Q: Which surface does this nanobody cover on its target, a DUF3224 domain-containing protein from Alteromonas?

Target sequence: MKKIVGEFDVELNPVEPTFMADDDNTVNRMTISKTYKGELSASGKGEMLSVVTPVQGSAGYVAMEIIKGSVEGKTGAFVVQHSGIMGPSGEALNIPIIPNSGSGELSGIVGSMQIKVNNGKHYYELEYGLQEPD

Starting nanobody: QVQLQESGGGLVQAGGSLRLSCKASGINIRLSVMTWYRQAPGKERELVALITPGGYTRTVDSVKGRFTISRDNVQNTVYLEMNNLKPEDTAVYYCNALDFPDFKSYWGQGTQVTVSS

Here is the predicted structure of the unmutated complex.
């Protein structure tokens, strides 16, 4: 498994959710557009669906994001799934690569991504490998 | 650095009005769920009103018809217009931002609202 790091720019655009909660929970939906820079040089496109609860700091979201471009010079595409939970004891965010979603030179890509924010800038860490069929 | 700065609290007589402001820096409130909370002495912090990135608003039943949340995305500021204030509205009011690009929650320091009878 290799680990690459870099910056990304993100644009989110609110869209109307297709359902609402009947209680104090609040549903949000947004489109995702990202530009990854550095060793991952790619565009990301997807959507997120989230729920914010009435309890402070309590929320969750899921997203699907298709990433297309290059990873250390290998060109192709792959898909990541986001699962995020924010609660009283902290936050957990998992962004695995969906198995078998790789195409082109990224066929067989496996791994996961982490996102960090520092001083208003967004950073990725992509840990990945290329699996070969037996 | 993300910073949320509340203002507009103070002492007001029952039946009066106040407008709270929460100016944000370091995030774009257009992409956040902005929430006002309040905490009265001896009570748990409770949600008062929220506004979503899409512009959907919600207020709790105890302040329905009296409080209105709004925002100005250009000034990066969220507001709580409070009318017909009652002594039971006395609390410290907190601004919260759940920011989707950061996937983090941020808090202001709070502003005291005191409603005298």
């Amino acid at each position: 498994m290799k680990k690459i790091v870099g910056e990304f720019d993100v644009e989110l655009n609110p869209v109307e959710p297709t359902f609402m909660a009947d209680d104090d929970n609040t549903v949000n939906r947004m489109t995702i557009s990202k530009t990854y820079k550095g060793e991952l040089s790619a565009s990301g496109k997807g959507e997120m669906l989230s729920v914010v609860t009435p309890v402070q700091g309590s929320a969750g979201y899921v997203a699907m994001e298709i990433i297309k471009g290059s990873v250390e010079g290998k060109t192709g595409a792959f898909v990541v799934q986001h699962s995020g939970i924010m609660g009283p004891s902290g936050e957990a965010l998992n962004i695995p690569i969906i198995p078998n979603s790789g195409s082109g030179e990224l066929s067989g890509i496996v791994g996961s991504m982490q996102i960090k924010v520092n001083n208003g800038k967004h950073y990725y860490e992509l840990e990945y490998g290329l699996q070969e069929p037996d | 650095q993300v910073q949320l700065q509340e203002s507009g609290g103070g002492l007001v007589q029952a039946g009066g009005s106040l407008r709270l402001s929460c100016k944000a820096s370091g995030i774009n409130i257009r992409l956040s769920v902005m929430t006002w909370y309040r905490q009265a002495p001896g009570k748990e912090r409770e949600l008062v009103a929220l506004i979503t990135p899409g512009g959907y608003t919600r207020t709790v039943d105890s302040v329905k018809g009296r409080f209105t949340i709004s925002r100005d995305n250009v000034q990066n500021t969220v507001y709580l217009e409070m009318n017909n204030l009652k002594p039971e509205d006395t609390a410290v009011y907190y601004c919260n931002a759940l920011d989707f690009p950061d996937f983090k929650s941020y808090w202001g320091q709070g502003t005291q609202v005191t409603v005298s009878s």

A: A face of strands and neighbouring loops. All structures and outcomes here are computed predictions, untested by experiment. Numbering runs sequentially along each chain, without an antibody scheme. Each trial mutates the incumbent, the best binder so far.

Q: Would isoleucine in place of Leu31 and proline in place of Phe100 help or hurt?

A: Hurt, by prediction. In CDR1, Leu31 touched target Leu12; in CDR3, Phe100 covered target Asn28, Met30, Met48 and Ser50. The variant has no reliable placement, so neither mutation can be singled out.

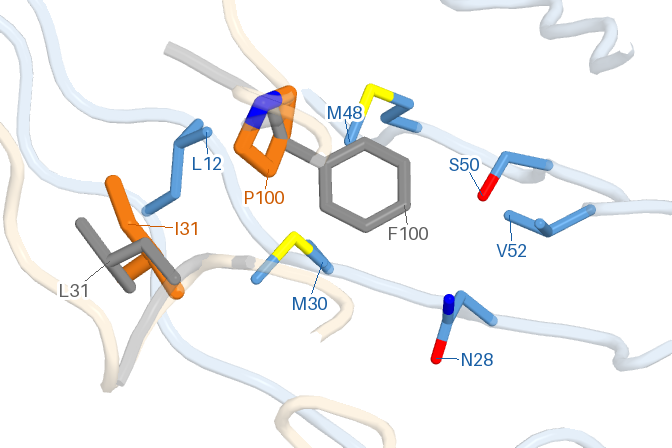
Proline at 100 and isoleucine at 31 near target Leu12, Met30 and Met48, with old side chains gray, new ones orange and target residues blue. Throughout, dashed lines are the polar contacts of just the one model drawn; only those that persist from model to model count as bonds in the text.

Q: What is the expected effect of serine in place of Thr52, arginine in place of Tyr56 and Leu98, and methionine in place of Phe103?

A: Diminished binding is expected. Thr52 only grazed the target, but Tyr56 met target Met20 and Thr26, Leu98 met target Val52, and Phe103 lay against target Tyr61 and Met86. Disturbing so much packing may explain why the docking becomes uncertain.

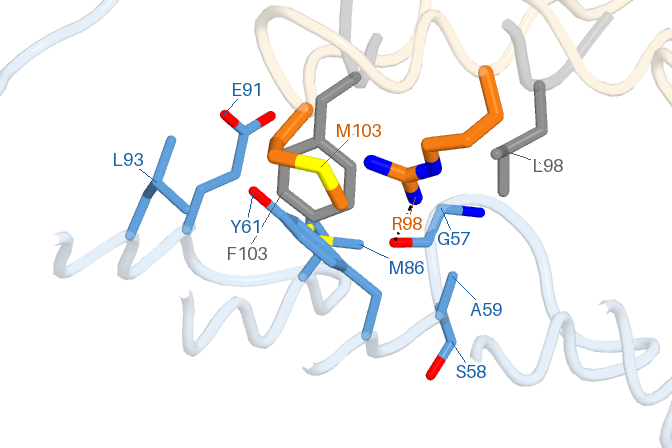
Methionine at 103 and arginine at 98 near target Ala59, Tyr61 and Met86.

Q: Does phenylalanine in place of Tyr56 weaken or strengthen the grip?

A: Neither, the predicted grip is essentially unchanged. This CDR2 ring keeps target Thr26 and loses Met20, while other contacts reshuffle. Its hydroxyl seems dispensable. The incumbent stays.

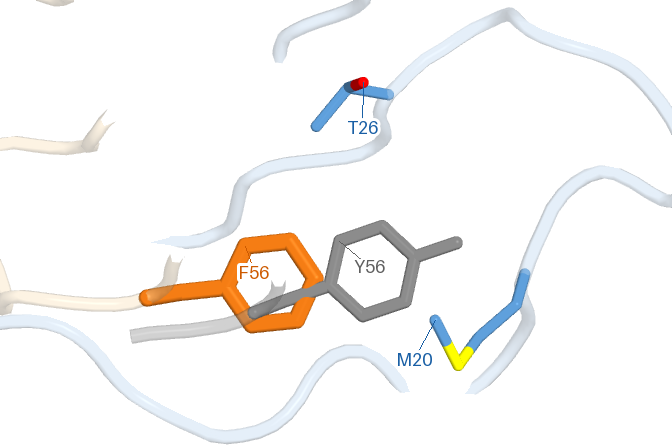
Phenylalanine at 56 with target Met20 and Thr26.

Q: With tyrosine in place of Phe103, does the variant retain less affinity?

A: Yes, less is predicted. Phe103 nestled against target Tyr61, Gly84, Ile85 and Met86, and one added hydroxyl leaves no trustworthy binding arrangement. This largely nonpolar site may lack room or a partner for it.

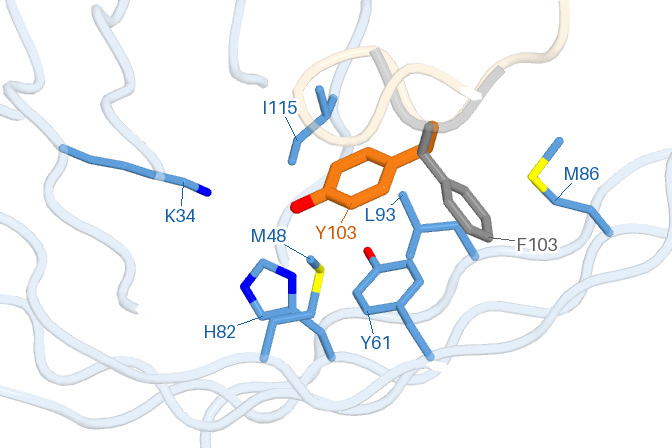
Tyrosine at 103 near target Met48, Tyr61 and Met86.

Q: How does binding shift with isoleucine in place of Leu31, serine in place of Leu50, phenylalanine in place of Leu98 and valine in place of Phe100?

A: Downward, in the prediction. Leu50 merely brushed target Thr26, while the others packed against target Leu12, Val52 and the Met30 patch. With no dependable new structure, the cause stays unresolved.

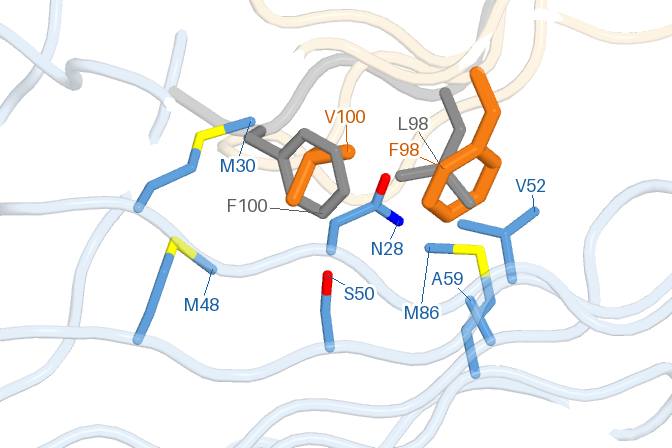
Valine at 100 and phenylalanine at 98 near target Met30, Val52 and Ala59.

Q: Would leucine in place of Arg58 help or hurt?

A: Neither, really, as modelled. This CDR2 arginine hydrogen-bonded to target Asp24, Asn25 and Thr26; leucine only rests against Asp24. A new bond from binder Tyr37 to target Pro54's backbone may compensate. Arg58 stays.

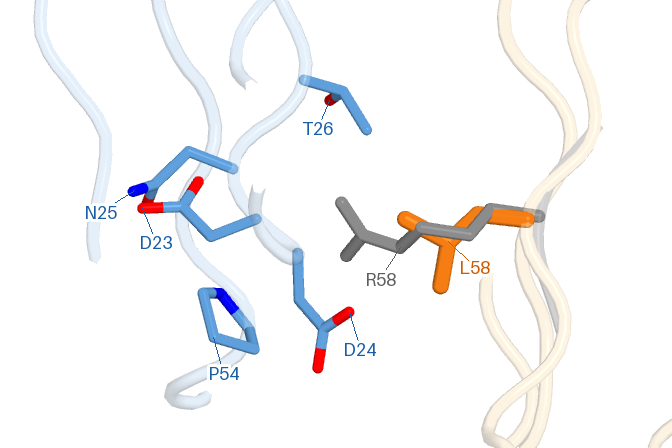
Leucine at 58 with target Asp24, Asn25 and Thr26.

Q: What should we expect from phenylalanine in place of Arg30 and Leu50, arginine in place of Tyr56 and serine in place of Phe100?

A: Weaker predicted binding, with no convincing placement. Arg30 and Leu50 hardly touched the target, whereas Tyr56 and Phe100 packed against it. Serine may be too small and polar for target Met30 and Met48, though nothing isolates that.

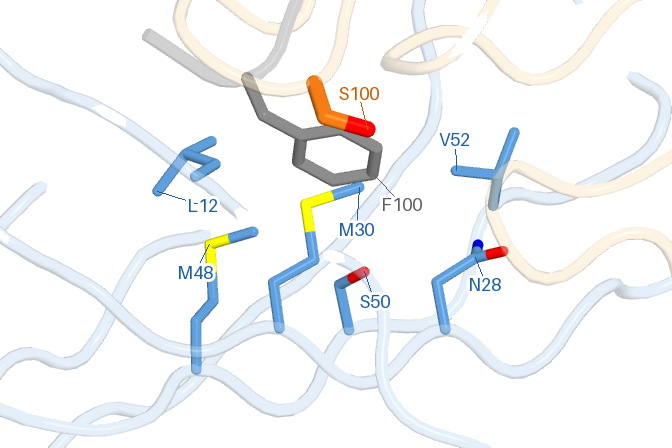
Serine at 100 near target Asn28, Met30 and Met48.

Q: Does phenylalanine in place of Leu98, alone, weaken or strengthen the grip?

A: It strengthens the predicted grip and becomes the incumbent. The ring keeps target Val52 and reaches Ala59, plausibly covering more nonpolar surface. Its earlier setback therefore probably involved the accompanying mutations.

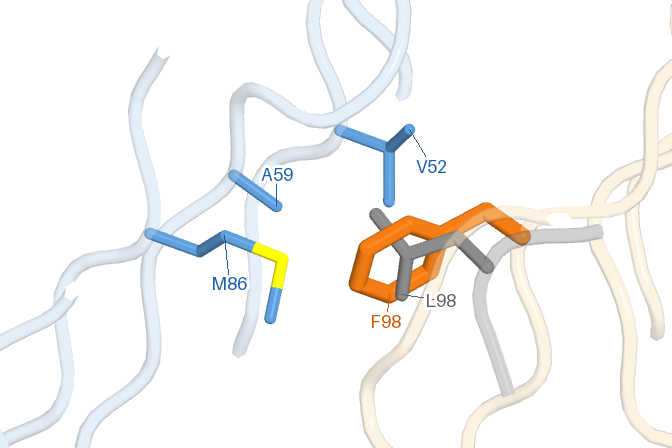
Phenylalanine at 98 with target Val52, Ala59 and Met86.

Q: With leucine in place of Phe100 and lysine in place of Pro101, is less affinity retained?

A: No, more is predicted, and both are carried forward. Leucine keeps target Asn28 and Met30 but releases Ser50 and Val52. Lysine gives up proline's backbone bond to target His122 and lies along target Val10 and Leu12. Binder Arg30 and Leu31 also gain contacts, so CDR1 may settle better. The credit belongs to the pair.

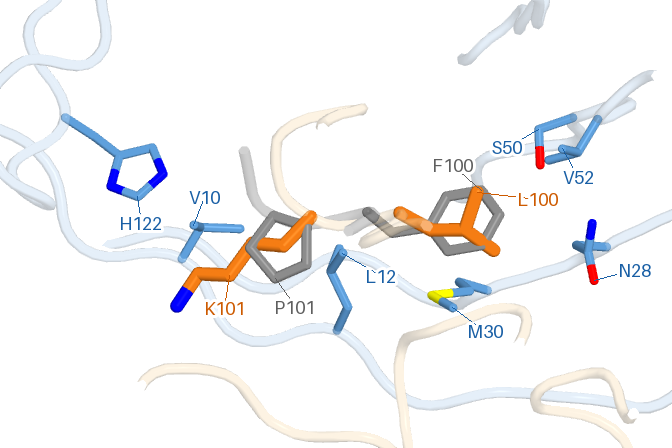
Leucine at 100 and lysine at 101 with target Val10, Leu12, Asn28 and Met30.

Q: How does binding shift with threonine in place of Ser105?

A: It doesn't appreciably, by prediction. At this CDR3 position, a hydrogen bond to target Gln56 becomes simple packing, apparently a near-even trade. Serine stays.

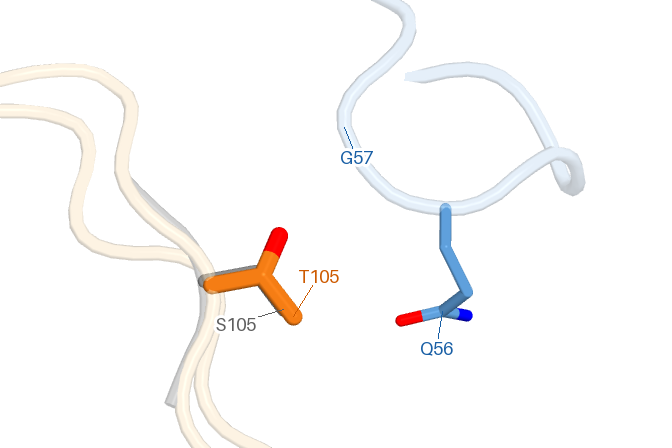
Threonine at 105 with target Gln56 and Gly57.

Q: Would alanine in place of Pro53, leucine in place of Arg58, threonine in place of Phe98 and serine in place of Asp102 help or hurt?

A: Hurt greatly, the prediction says. Alanine loses target Met30, leucine loses a salt bridge to target Asp24, and threonine loses target Gly57 and Ala59. Serine abandons target Val117 and the hydrogen bond to His122. These losses probably add up.

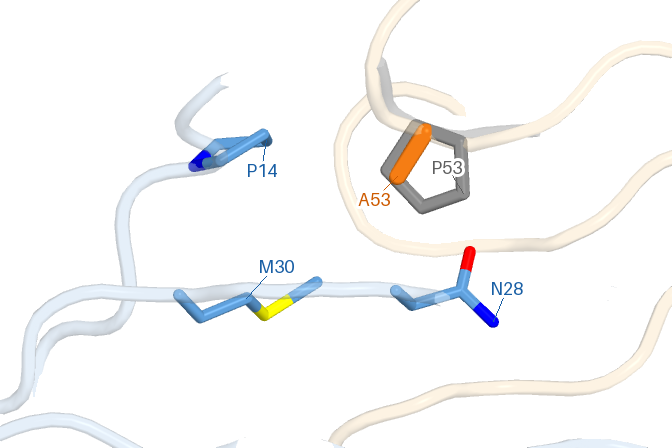
Alanine at 53 with target Pro14, Asn28 and Met30.

Q: What is the expected effect of valine in place of Gly54?

A: Enhanced binding is expected, giving a new incumbent. In CDR2, glycine scarcely reached target Pro14; valine packs against both Pro14 and Val15, likely filling a vacant nonpolar space.

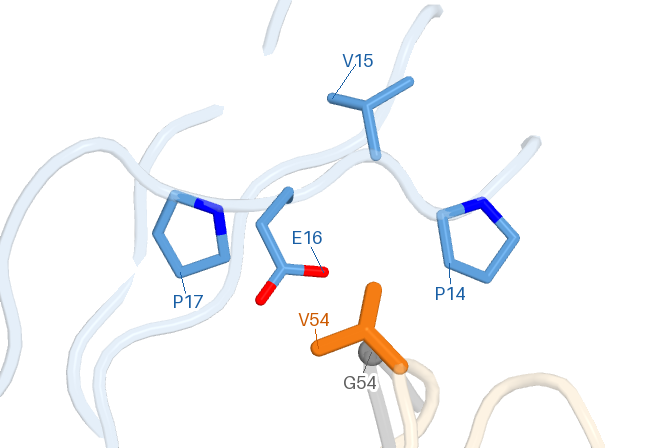
Valine at 54 with target Pro14, Val15 and Glu16.

Q: Do glutamate in place of Asn28, arginine in place of Tyr56, tryptophan in place of Phe98 and aspartate in place of Ser105 weaken or strengthen the grip?

A: They strengthen the modelled grip, and all are kept. Arginine, previously seen in losing combinations, retains target Met20 and adds a salt bridge to Glu16. Tryptophan extends the ring's coverage to target Ser58, and aspartate bonds to target Gly57's backbone. Binder position 28 makes no lasting contact either way. Individual contributions are unknown.

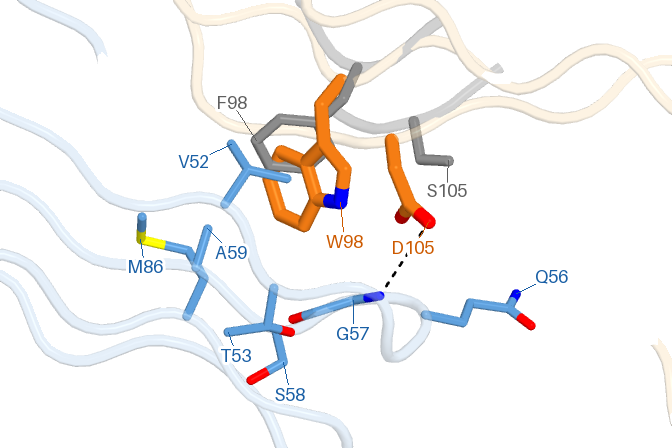
Tryptophan at 98 and aspartate at 105 with target Val52, Gly57, Ser58 and Ala59.

Q: With asparagine in place of Thr52 and arginine in place of Trp98, is less affinity retained?

A: Yes, less is predicted. Asparagine loses threonine's contact with target Thr26. Arginine trades broad ring packing for hydrogen bonds to the backbone of target Thr53, Val55 and Ser58. Those may not repay the lost packing, though either mutation could be responsible.

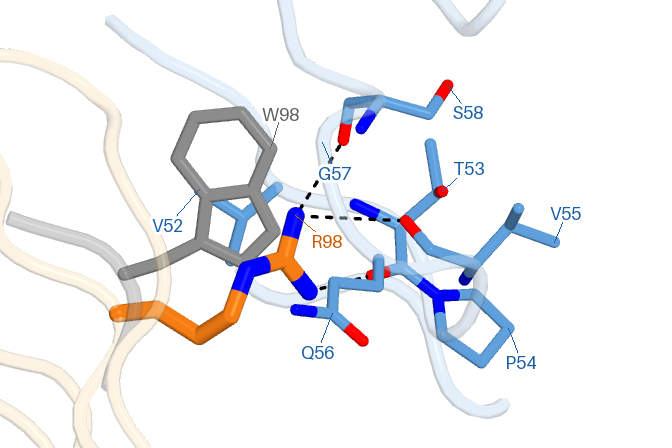
Arginine at 98 with target Val52, Thr53, Val55 and Ser58.

Q: How does binding shift with tyrosine in place of Leu31?

A: Predicted binding shifts downward. Tyrosine keeps target Leu12 and hydrogen-bonds to Glu11, but loses Pro14 and Met30. Leucine seems to fit this nonpolar cluster better.

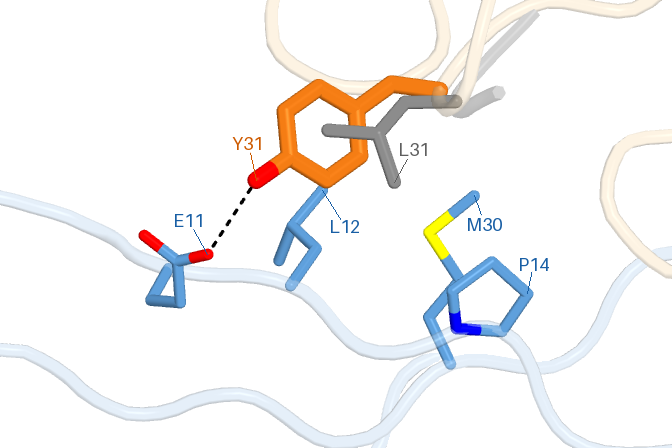
Tyrosine at 31 with target Glu11, Leu12, Pro14 and Met30.

Q: Which design comes out best overall?

A: The incumbent carrying Glu28, Val54, Arg56, Trp98, Leu100, Lys101 and Asp105. Its interface is confidently modelled, and its predicted binding far exceeds the start's.

Final nanobody: QVQLQESGGGLVQAGGSLRLSCKASGIEIRLSVMTWYRQAPGKERELVALITPVGRTRTVDSVKGRFTISRDNVQNTVYLEMNNLKPEDTAVYYCNAWDLKDFKDYWGQGTQVTVSS

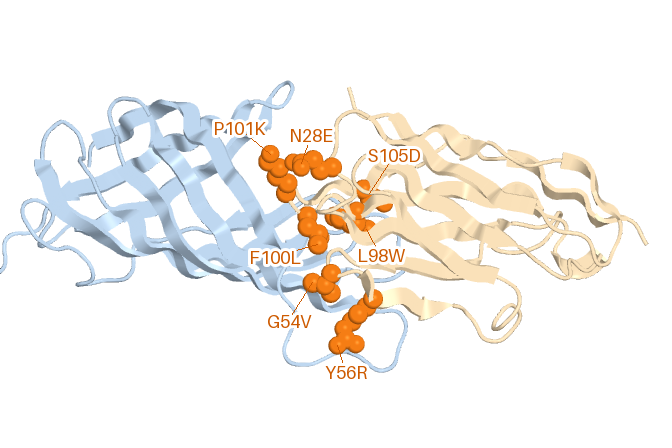
The final complex, with target pale blue, binder pale orange and side chains differing from the start as orange spheres.

Q: What does this target want from a binder?

A: The predictions favor nonpolar packing on the strands: an aromatic at binder 98 over target Val52 and Ala59, Phe103 against target Tyr61 and Met86, and Leu31, Pro53 and Leu100 around target Met30. Binder Val54 extends that packing to target Pro14 and Val15, and Lys101 to target Val10.

Polar partners complete the interface: binder Arg56 with target Glu16, Arg58 with target Asp24, Asp102 with target His122 and Asp105 with target Gly57. Their separate benefits are unproven, and Arg58 was replaceable early on.

The predictions disfavor tyrosine at binder 31 or 103. Arginine or threonine at 98 and proline, valine or serine at 100 also warrant caution, although they were tried only alongside other mutations.